# Antibody swaps against a Bradyrhizobium DUF6894 protein

The target is a DUF6894 domain-containing protein from Bradyrhizobium: MPRYYFDLRDDTGVALDEEGLELASSRAVQAEAAKSVADMARDAIVSAPAAGGRQSMAIDVRDARGPVMQVNFSFAIETFRTPSTSRDH

The starting antibody Fv, numbered sequentially along each chain: VH: EVQLVQSGAEVKKPGESLKISCKGSGYDFRYNWIGWVRQMPGKGLEWMGMILPRNSATYYSEKFKVQVTISADKSISTAYLQWSSLKASDTAMYYCARGGIFPRKPLKYWGQGTLVTVSS VL: DIVMTQTPLSLSVTPGQPASISCRSSQSLVDSEGRTYLHWYLQKPGQSPQLLIYEVSNRFSGVPDRFSGSGSGTDFTLKISRVEAEDVGVYYCMQTFEIPYTFGQGTKVEIK

A model of the two together, with the target as the first chain:
């Protein structure tokens, strides 16, 4: 099976995938990249400050011959009214 | 070059607390899983757990879950293994080891080990 | 927990002769994509463990080609085509298919 490398990119840098994954199809490659960026996005959204602005992240997929695809995600949180809660600061 | 440098050997008494460290360099510390492995004197290797510094997601072997705390400080690229109350049976060599950006990856790079001796 | 069973637990080899170490898992280590999560390590005397083979048959960087891995499902083999003095130590298989990750008991390889 071909081996693909899934580098993680955000606004502060890139983490290289050194081992990669063996995958049999382009659909499997896209699904893995999508899963990875969704995990990054969930963590970024949960921890984002209310007035933090736009954040961007991506998965850069490559193989032995070079770049294959990139899956991008960006988001912003806009607050119109501060939620009421007695236990948060 | 990827390096994991552990804190030095410890000699402790039962009931004392301890926090040992593992400093990673030569790679993006935030996105790579770091695991801890115990080796009791004359025995084999035991996987204790792992952490992803990016979000502090932590997994434990059930055997160790109540006995130790695994943590990380990504601002100084350091992972920790911590006991609140040591026992003589905690005497062992403790290794940190770096996996990859995915779980289920092999432990590719290993620290030099921290020998912890707990005796009265 | 997945139990990893190595045989033999000890092996005494004449220099230049082949060696073979078996590892058996209590369940399949193959995921739905066909990937197999079985790795081999060597711990030389007085040293940290070092990765030899990952995902059954892939040699890690710098590992001599006299080391090879094979197997599928639950049965795996590490082979050393010609044992050299620097190959002494304890060999471990490890599964990373599911948490907790587990090692085999180790196989001590000595030169006789």
């Amino acid at each position: 099976m071909p081996r693909y490398y899934f580098d993680l990119r955000d606004d502060t840098g890139v983490a290289l995938d050194e081992e990669g994954l063996e995958l049999a199809s382009s659909r499997a490659v896209q699904a893995e990249a999508a899963k990875s960026v969704a995990d990054m996005a969930r963590d970024a959204i949960v921890s984002a400050p209310a007035a933090g602005g736009r954040q961007s992240m991506a998965i850069d997929v490559r193989d032995a011959r070079g770049p294959v695809m990139q899956v991008n995600f960006s988001f912003a949180i806009e607050t119109f009214r501060t939620p009421s809660t007695s236990r948060d600061h | 070059e990827v390096q994991l440098v552990q804190s030095g050997a410890e000699v402790k008494k039962p009931g004392e607390s301890l926090k040992i460290s593992c400093k990673g360099s030569g790679y993006d510390f935030r996105y790579n899983w770091i695991g801890w492995v115990r080796q009791m004197p004359g025995k084999g290797l035991e996987w204790m757990g792992m952490i992803l510094p990016r979000n502090s997601a932590t997994y434990y072997s059930e055997k160790f879950k109540v006995q130790v705390t695994i943590s990380a400080d990504k601002s100084i690229s350091t992972a920790y293994l911590q006991w609140s109350s040591l026992k003589a049976s905690d005497t062992a060599m403790y290794y940190c080891a770096r996996g990859g950006i995915f779980p289920r990856k092999p432990l590719k790079y290993w620290g030099q080990g921290t020998l912890v001796t707990v005796s009265s | 927990d997945i139990v990893m069973t190595q045989t033999p637990l000890s092996l005494s080899v004449t220099p230049g002769q082949p060696a073979s170490i078996s590892c058996r898992s209590s369940q399949s280590l193959v995921d739905s994509e066909g990937r197999t999560y079985l790795h081999w390590y060597l711990q030389k005397p007085g040293q940290s463990p070092q990765l030899l083979i990952y995902e059954v048959s892939n040699r890690f960087s710098g590992v001599p080609d006299r080391f090879s891995g094979s197997g599928s499902g639950t049965d795996f083999t590490l082979k050393i085509s010609r044992v050299e003095a620097e190959d002494v130590g304890v060999y471990y298989c490890m599964q990373t298919f599911e948490i907790p990750y587990t090692f085999g008991q180790g196989t001590k390889v000595e030169i006789k």

Every structure and binding effect here is a model prediction, and none is an experimental finding.

## 1. Heavy I101P

Heavy I101, in CDR-H3, rests against target L8 and D17. Does I101P strengthen binding over the parent, the best design so far?

No, predicted binding gets much weaker, and the starting design stays the parent. The mutant cannot be placed reliably on the target. Proline probably removes useful packing and restricts the loop's backbone.

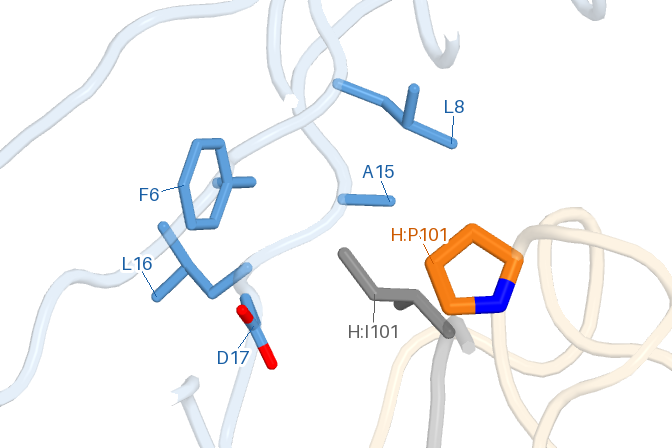
Heavy I101P near target L8 and D17, with the old side chain gray, the new one orange and target residues blue. Only one of the repeated predictions is pictured each time, with dashes for its possible hydrogen bonds; a bond that most other predictions lack is treated as absent in the text.

## 2. Heavy F102N

Next along CDR-H3, heavy F102 lies against target F6, D17 and L21. How would you characterise the binding outcome of F102N?

Predicted binding is impaired, so the swap is dropped. No dependable pose emerges, but a small amide likely cannot replace a ring against the hydrophobic target F6 and L21.

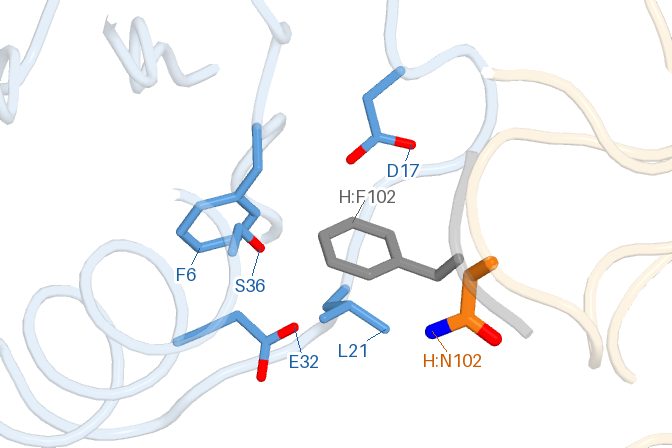
Heavy F102N near target F6, D17 and L21.

## 3. Heavy R30I/light E55L

Heavy R30, in CDR-H1, forms a salt bridge with target D10 and a hydrogen bond to T12. Light E55, in CDR-L2, pairs with target R3. What is the expected outcome of heavy R30I/light E55L?

Probably greatly diminished binding, and neither swap is kept. The pose is uncertain. Each swap replaces a paired charge with a hydrocarbon, so either could be responsible.

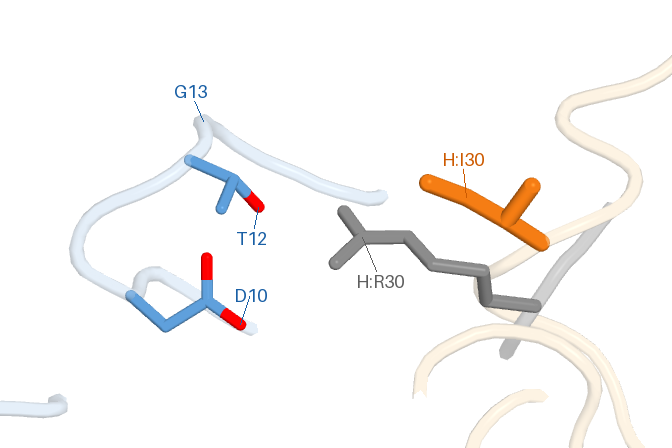
Heavy R30I near target D10, T12 and G13.

## 4. Heavy R30N

Heavy R30 still engages target D10 and T12 in the parent. Does R30N strengthen binding?

No, predicted binding falls sharply, and the parent stands. No trustworthy complex is modelled. Asparagine is polar but short and neutral, which suggests that this parent needs arginine's charge or reach.

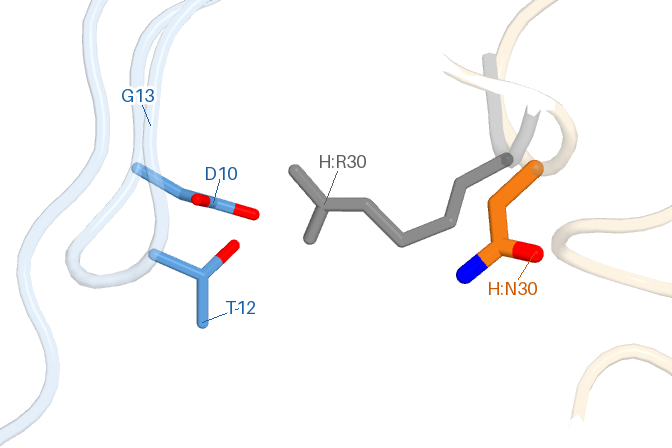
Heavy R30N near target D10, T12 and G13.

## 5. Heavy R98H

Heavy R98, at the base of CDR-H3, forms a salt bridge with target E18. How would you characterise binding after R98H?

It is severely impaired in the prediction, so arginine stays. The mutant finds no convincing pose. Histidine, shorter and mostly uncharged, probably cannot hold the target's acidic loop.

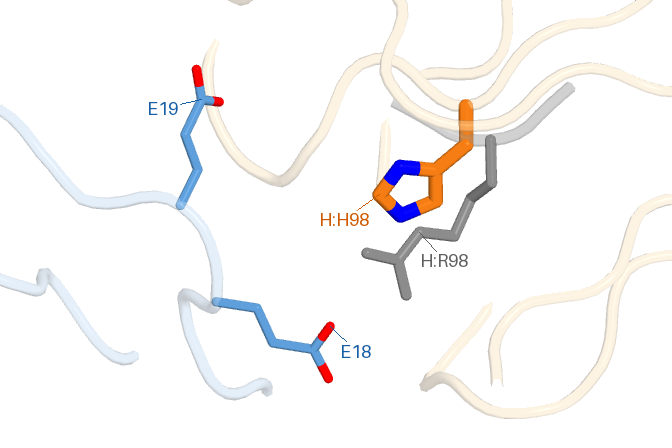
Heavy R98H near target E18 and E19.

## 6. Heavy F102H

The ring of heavy F102 touches target F6, D17 and L21. What is the expected outcome of F102H?

Probably improved binding, and this mutant becomes the parent. Histidine still meets target F6 and L21 and now hydrogen-bonds to D17. A ring with a polar edge seems to suit a site where hydrophobic residues adjoin an acid.

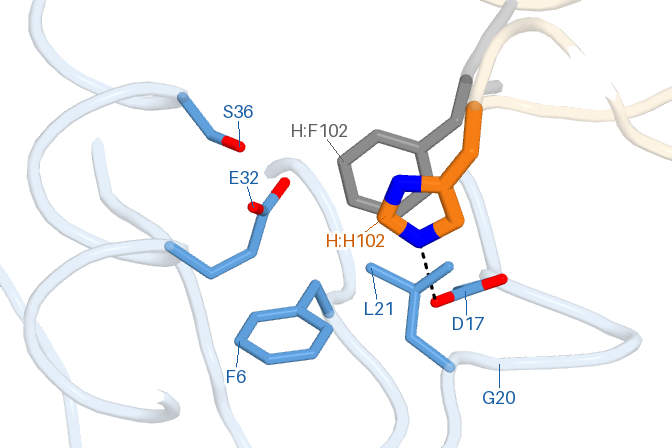
Heavy F102H near target F6, D17 and L21.

## 7. Heavy D28N/I101P

Heavy D28, in CDR-H1, touches target A15, while heavy I101 now lies against target L8, A15, L16 and D17. Does D28N/I101P strengthen binding?

No, modelled binding gets much weaker, and both swaps are discarded. The pose is unreliable. I101P was already very damaging alone and could explain the loss, leaving the effect of D28N unknown.

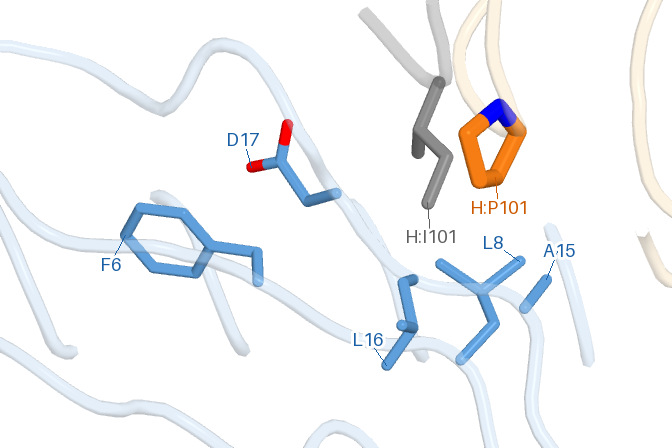
Heavy I101P near target L8, A15, L16 and D17.

## 8. Heavy D28E

Heavy D28 sits against A15, on a target strand. How would you characterise the outcome of D28E?

Predicted binding improves, and the swap joins the parent. Glutamate keeps the charge, adds length and touches the same target A15. The contacts do not explain the gain.

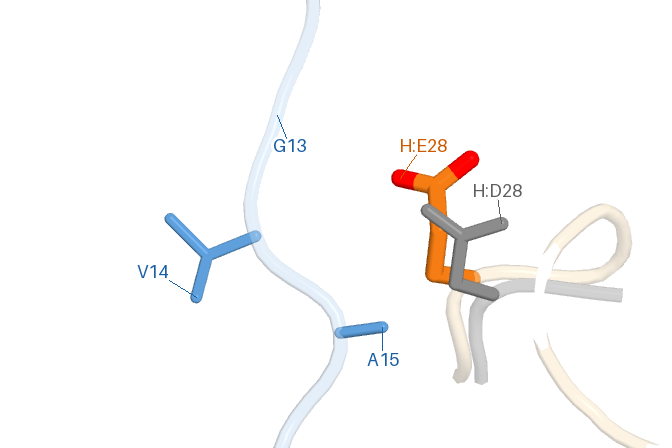
Heavy D28E near target G13, V14 and A15.

## 9. Heavy K105R/K108L

In CDR-H3, heavy K105 touches target E19, hydrogen-bonds to the G20 backbone and lies near the similarly charged R3. Heavy K108 forms salt bridges with target E18 and E19. What is the expected outcome of K105R/K108L?

Probably diminished binding, so the parent stands. Heavy R105 pairs with target D17 and E19, while heavy H102 loses its hold on target D17 and L21. Heavy L108 touches target E19 but has no charge to offer. The lost salt bridges are a plausible cause, though this mutant alone cannot separate the swaps.

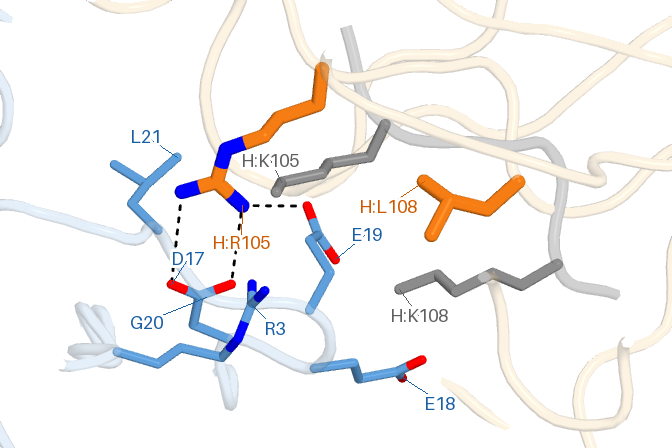
Heavy K105R/K108L near target D17, E18, E19 and L21.

## 10. Heavy K105R

Heavy K105 contacts target E19 and G20, close to R3. Does K105R alone strengthen binding?

No, predicted binding stays about the same, and lysine remains. Arginine gains salt bridges to target D17 and E19, but heavy H102 again loses target D17 and L21, so the changes may cancel. Light R35 also trades the target E22 backbone for L21. The comparison points to heavy K108L as the harmful swap in mutant 9.

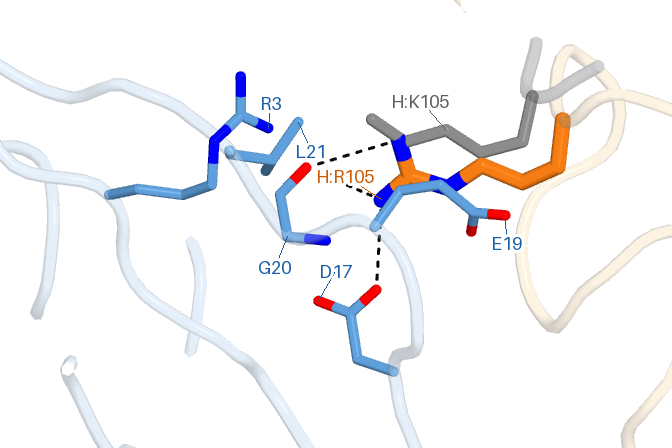
Heavy K105R near target R3, D17, E19 and G20.

## 11. Heavy P103K

Heavy P103, in CDR-H3, makes no lasting contact with the target. How would you characterise the outcome of P103K?

Computed binding improves, giving a new parent. Lysine lies against D39 and pairs with D43 on the target's helix, despite the positive R42 nearby. The antibody also repositions: heavy Y31 gains hydrogen bonds to target T12 and the G13 backbone, and heavy W33 meets target D43. Heavy E28 leaves target A15, and heavy R30 releases target D10 and T12. The gain may reflect both the new charge pair and the new fit.

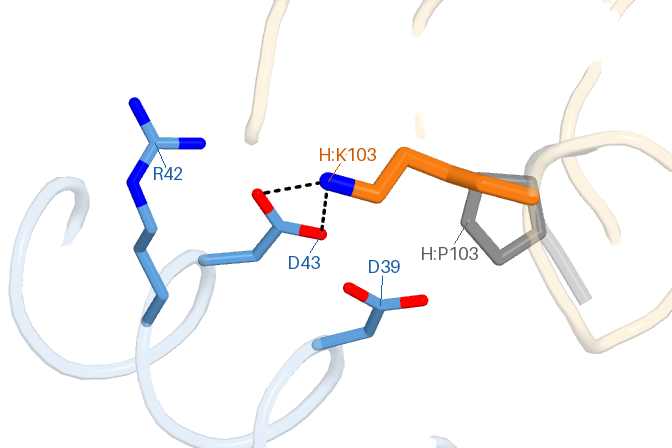
Heavy P103K near target D39, R42 and D43, with the old binder laid onto the new pose.

## 12. Heavy N32F

Heavy N32, in CDR-H1, has no consistent partner on the target. What is the expected outcome of N32F?

Probably unchanged binding, and the swap is left out. Phenylalanine reaches target E18, but a hydrophobic ring likely gains little against a charged residue.

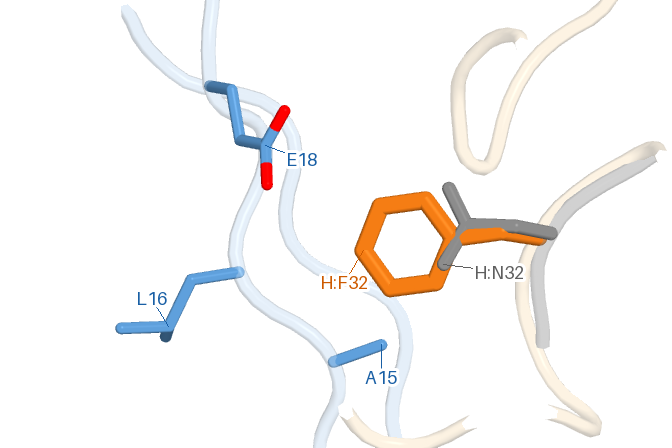
Heavy N32F near target A15, L16 and E18.

## 13. Heavy A57H

Heavy A57, in CDR-H2, only grazes target D43 and S47. Does A57H strengthen binding?

No, predicted binding gets much weaker, so alanine stays. Histidine finds no stable contact, and the antibody moves. Heavy E28 and R30 recover their earlier partners, while heavy Y31 and W33 lose the contacts gained in mutant 11. The ring may be too bulky for the parent's close approach to the helix.

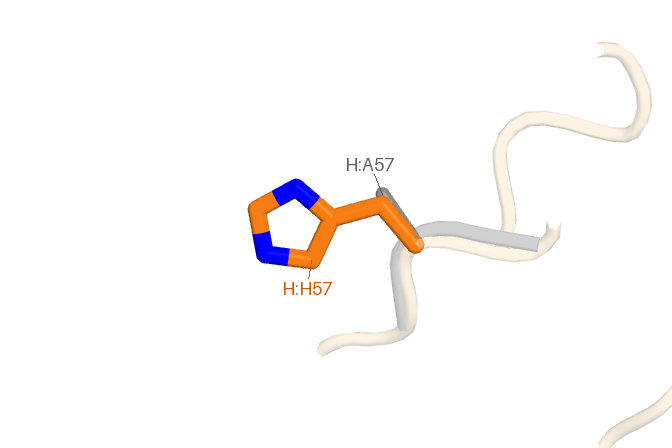
Heavy A57H, with the old binder laid onto the new pose and no target residue near enough to draw.

## 14. Heavy K105R/light R35V

Heavy K105 now pairs with target D17 and E19. Light R35, in CDR-L1, touches target L21 and pairs with E32, but sits near the positive K35. How would you characterise the outcome of heavy K105R/light R35V?

Predicted binding improves, and both swaps enter the parent. Heavy R105 keeps the salt bridges and adds packing against target E19 and L21, while light V35 retains the L21 contact. Heavy H102 reaches target M40, and light E33 meets target A28, though near the acidic E32. Valine may relieve repulsion and arginine may fit more snugly. Heavy K105R was neutral before the pose changed, but neither swap is tested alone in this parent, so the credit cannot be assigned.

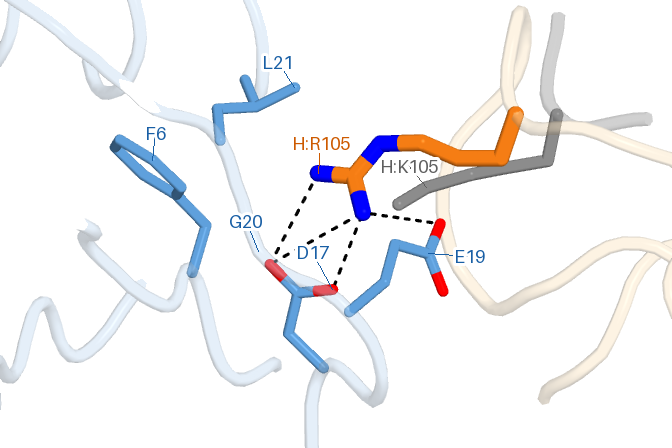
Heavy K105R near target D17, E19 and L21.

## 15. Heavy T58S

Heavy T58, in CDR-H2, just brushes target S47. What is the expected outcome of T58S?

Probably unchanged binding, and threonine stays. Serine makes no persistent contact, suggesting that the lost methyl group contributes little.

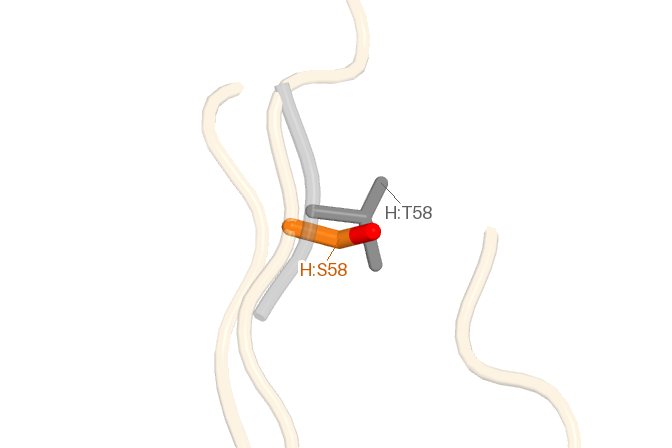
Heavy T58S, with no target residue near enough to draw.

## 16. Heavy H102R

Heavy H102 rests against target F6 and M40 and hydrogen-bonds to the F6 backbone. Does H102R strengthen binding?

No, modelled binding gets weaker, so histidine stays. Arginine keeps the packing and pairs with target D17 and E32, but the backbone bond disappears and heavy R105 loses target D17 and L21. The arginines may be competing for one acid, and a compact ring probably fits better.

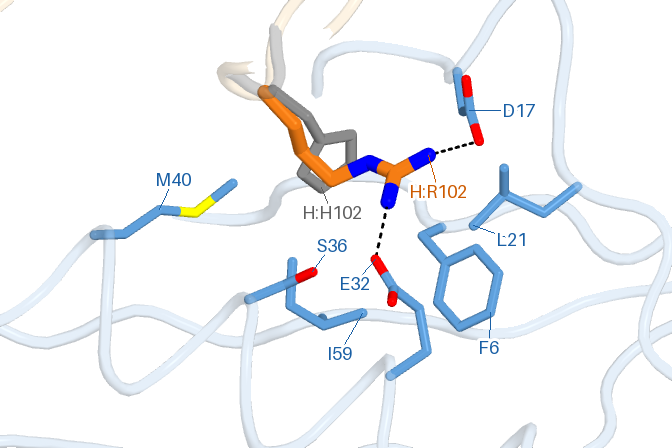
Heavy H102R near target F6, D17, E32 and M40.

## 17. Light N58F

Light N58, in CDR-L2, hydrogen-bonds to target R3. How would you characterise the outcome of N58F?

Predicted binding is essentially unchanged, and the parent stands. Phenylalanine gives up the hydrogen bond and leans on target E22, apparently an even trade.

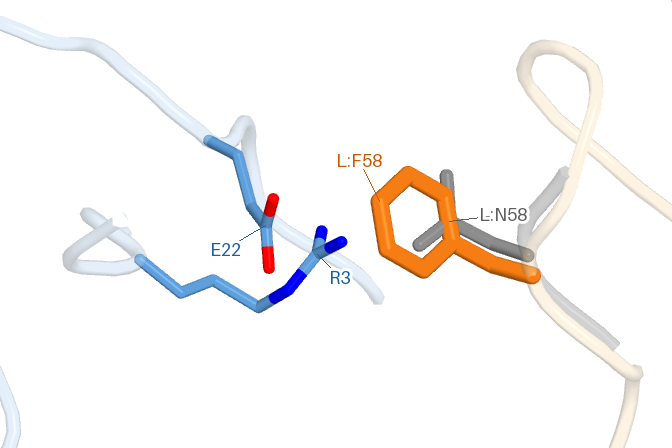
Light N58F near target R3 and E22.

## The best design and what the target wants

Mutant 14 is the best overall, with far better predicted binding than the start and a confidently modelled interface. It carries heavy D28E/F102H/P103K/K105R and light R35V.

Its sequence: VH: EVQLVQSGAEVKKPGESLKISCKGSGYEFRYNWIGWVRQMPGKGLEWMGMILPRNSATYYSEKFKVQVTISADKSISTAYLQWSSLKASDTAMYYCARGGIHKRRPLKYWGQGTLVTVSS VL: DIVMTQTPLSLSVTPGQPASISCRSSQSLVDSEGVTYLHWYLQKPGQSPQLLIYEVSNRFSGVPDRFSGSGSGTDFTLKISRVEAEDVGVYYCMQTFEIPYTFGQGTKVEIK

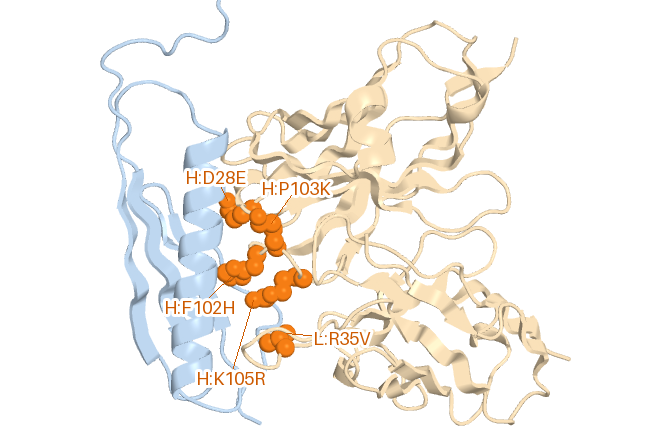
The whole final complex, with the target pale blue, the binder pale orange and side chains that differ from the start as orange spheres.

The predictions favor long, positive CDR-H3 side chains facing the target's acids. Heavy R98, R105 and K108 engage the target's D17, E18 and E19 loop, while heavy K103 pairs with D39 and D43 on its helix. Between them, the predictions favor hydrophobic isoleucine at heavy 101, against target L8 and A15, and a polar ring at heavy 102, against target F6 and M40.

Around this core, heavy Y31 supplies packing and hydrogen bonds near target D10 and T12, and small heavy A57 leaves room for target D43. Hydrophobic light V35 sits against target L21, though its benefit is predicted only alongside heavy K105R. Heavy R30 matters in the starting pose, but in the final one heavy R54 pairs with target D10.

The predictions argue against proline at heavy 101, asparagine or arginine at heavy 102, a bulky histidine at heavy 57, and removing the charge at heavy 98 or 108. They favor judging each new salt bridge together with the contacts it displaces.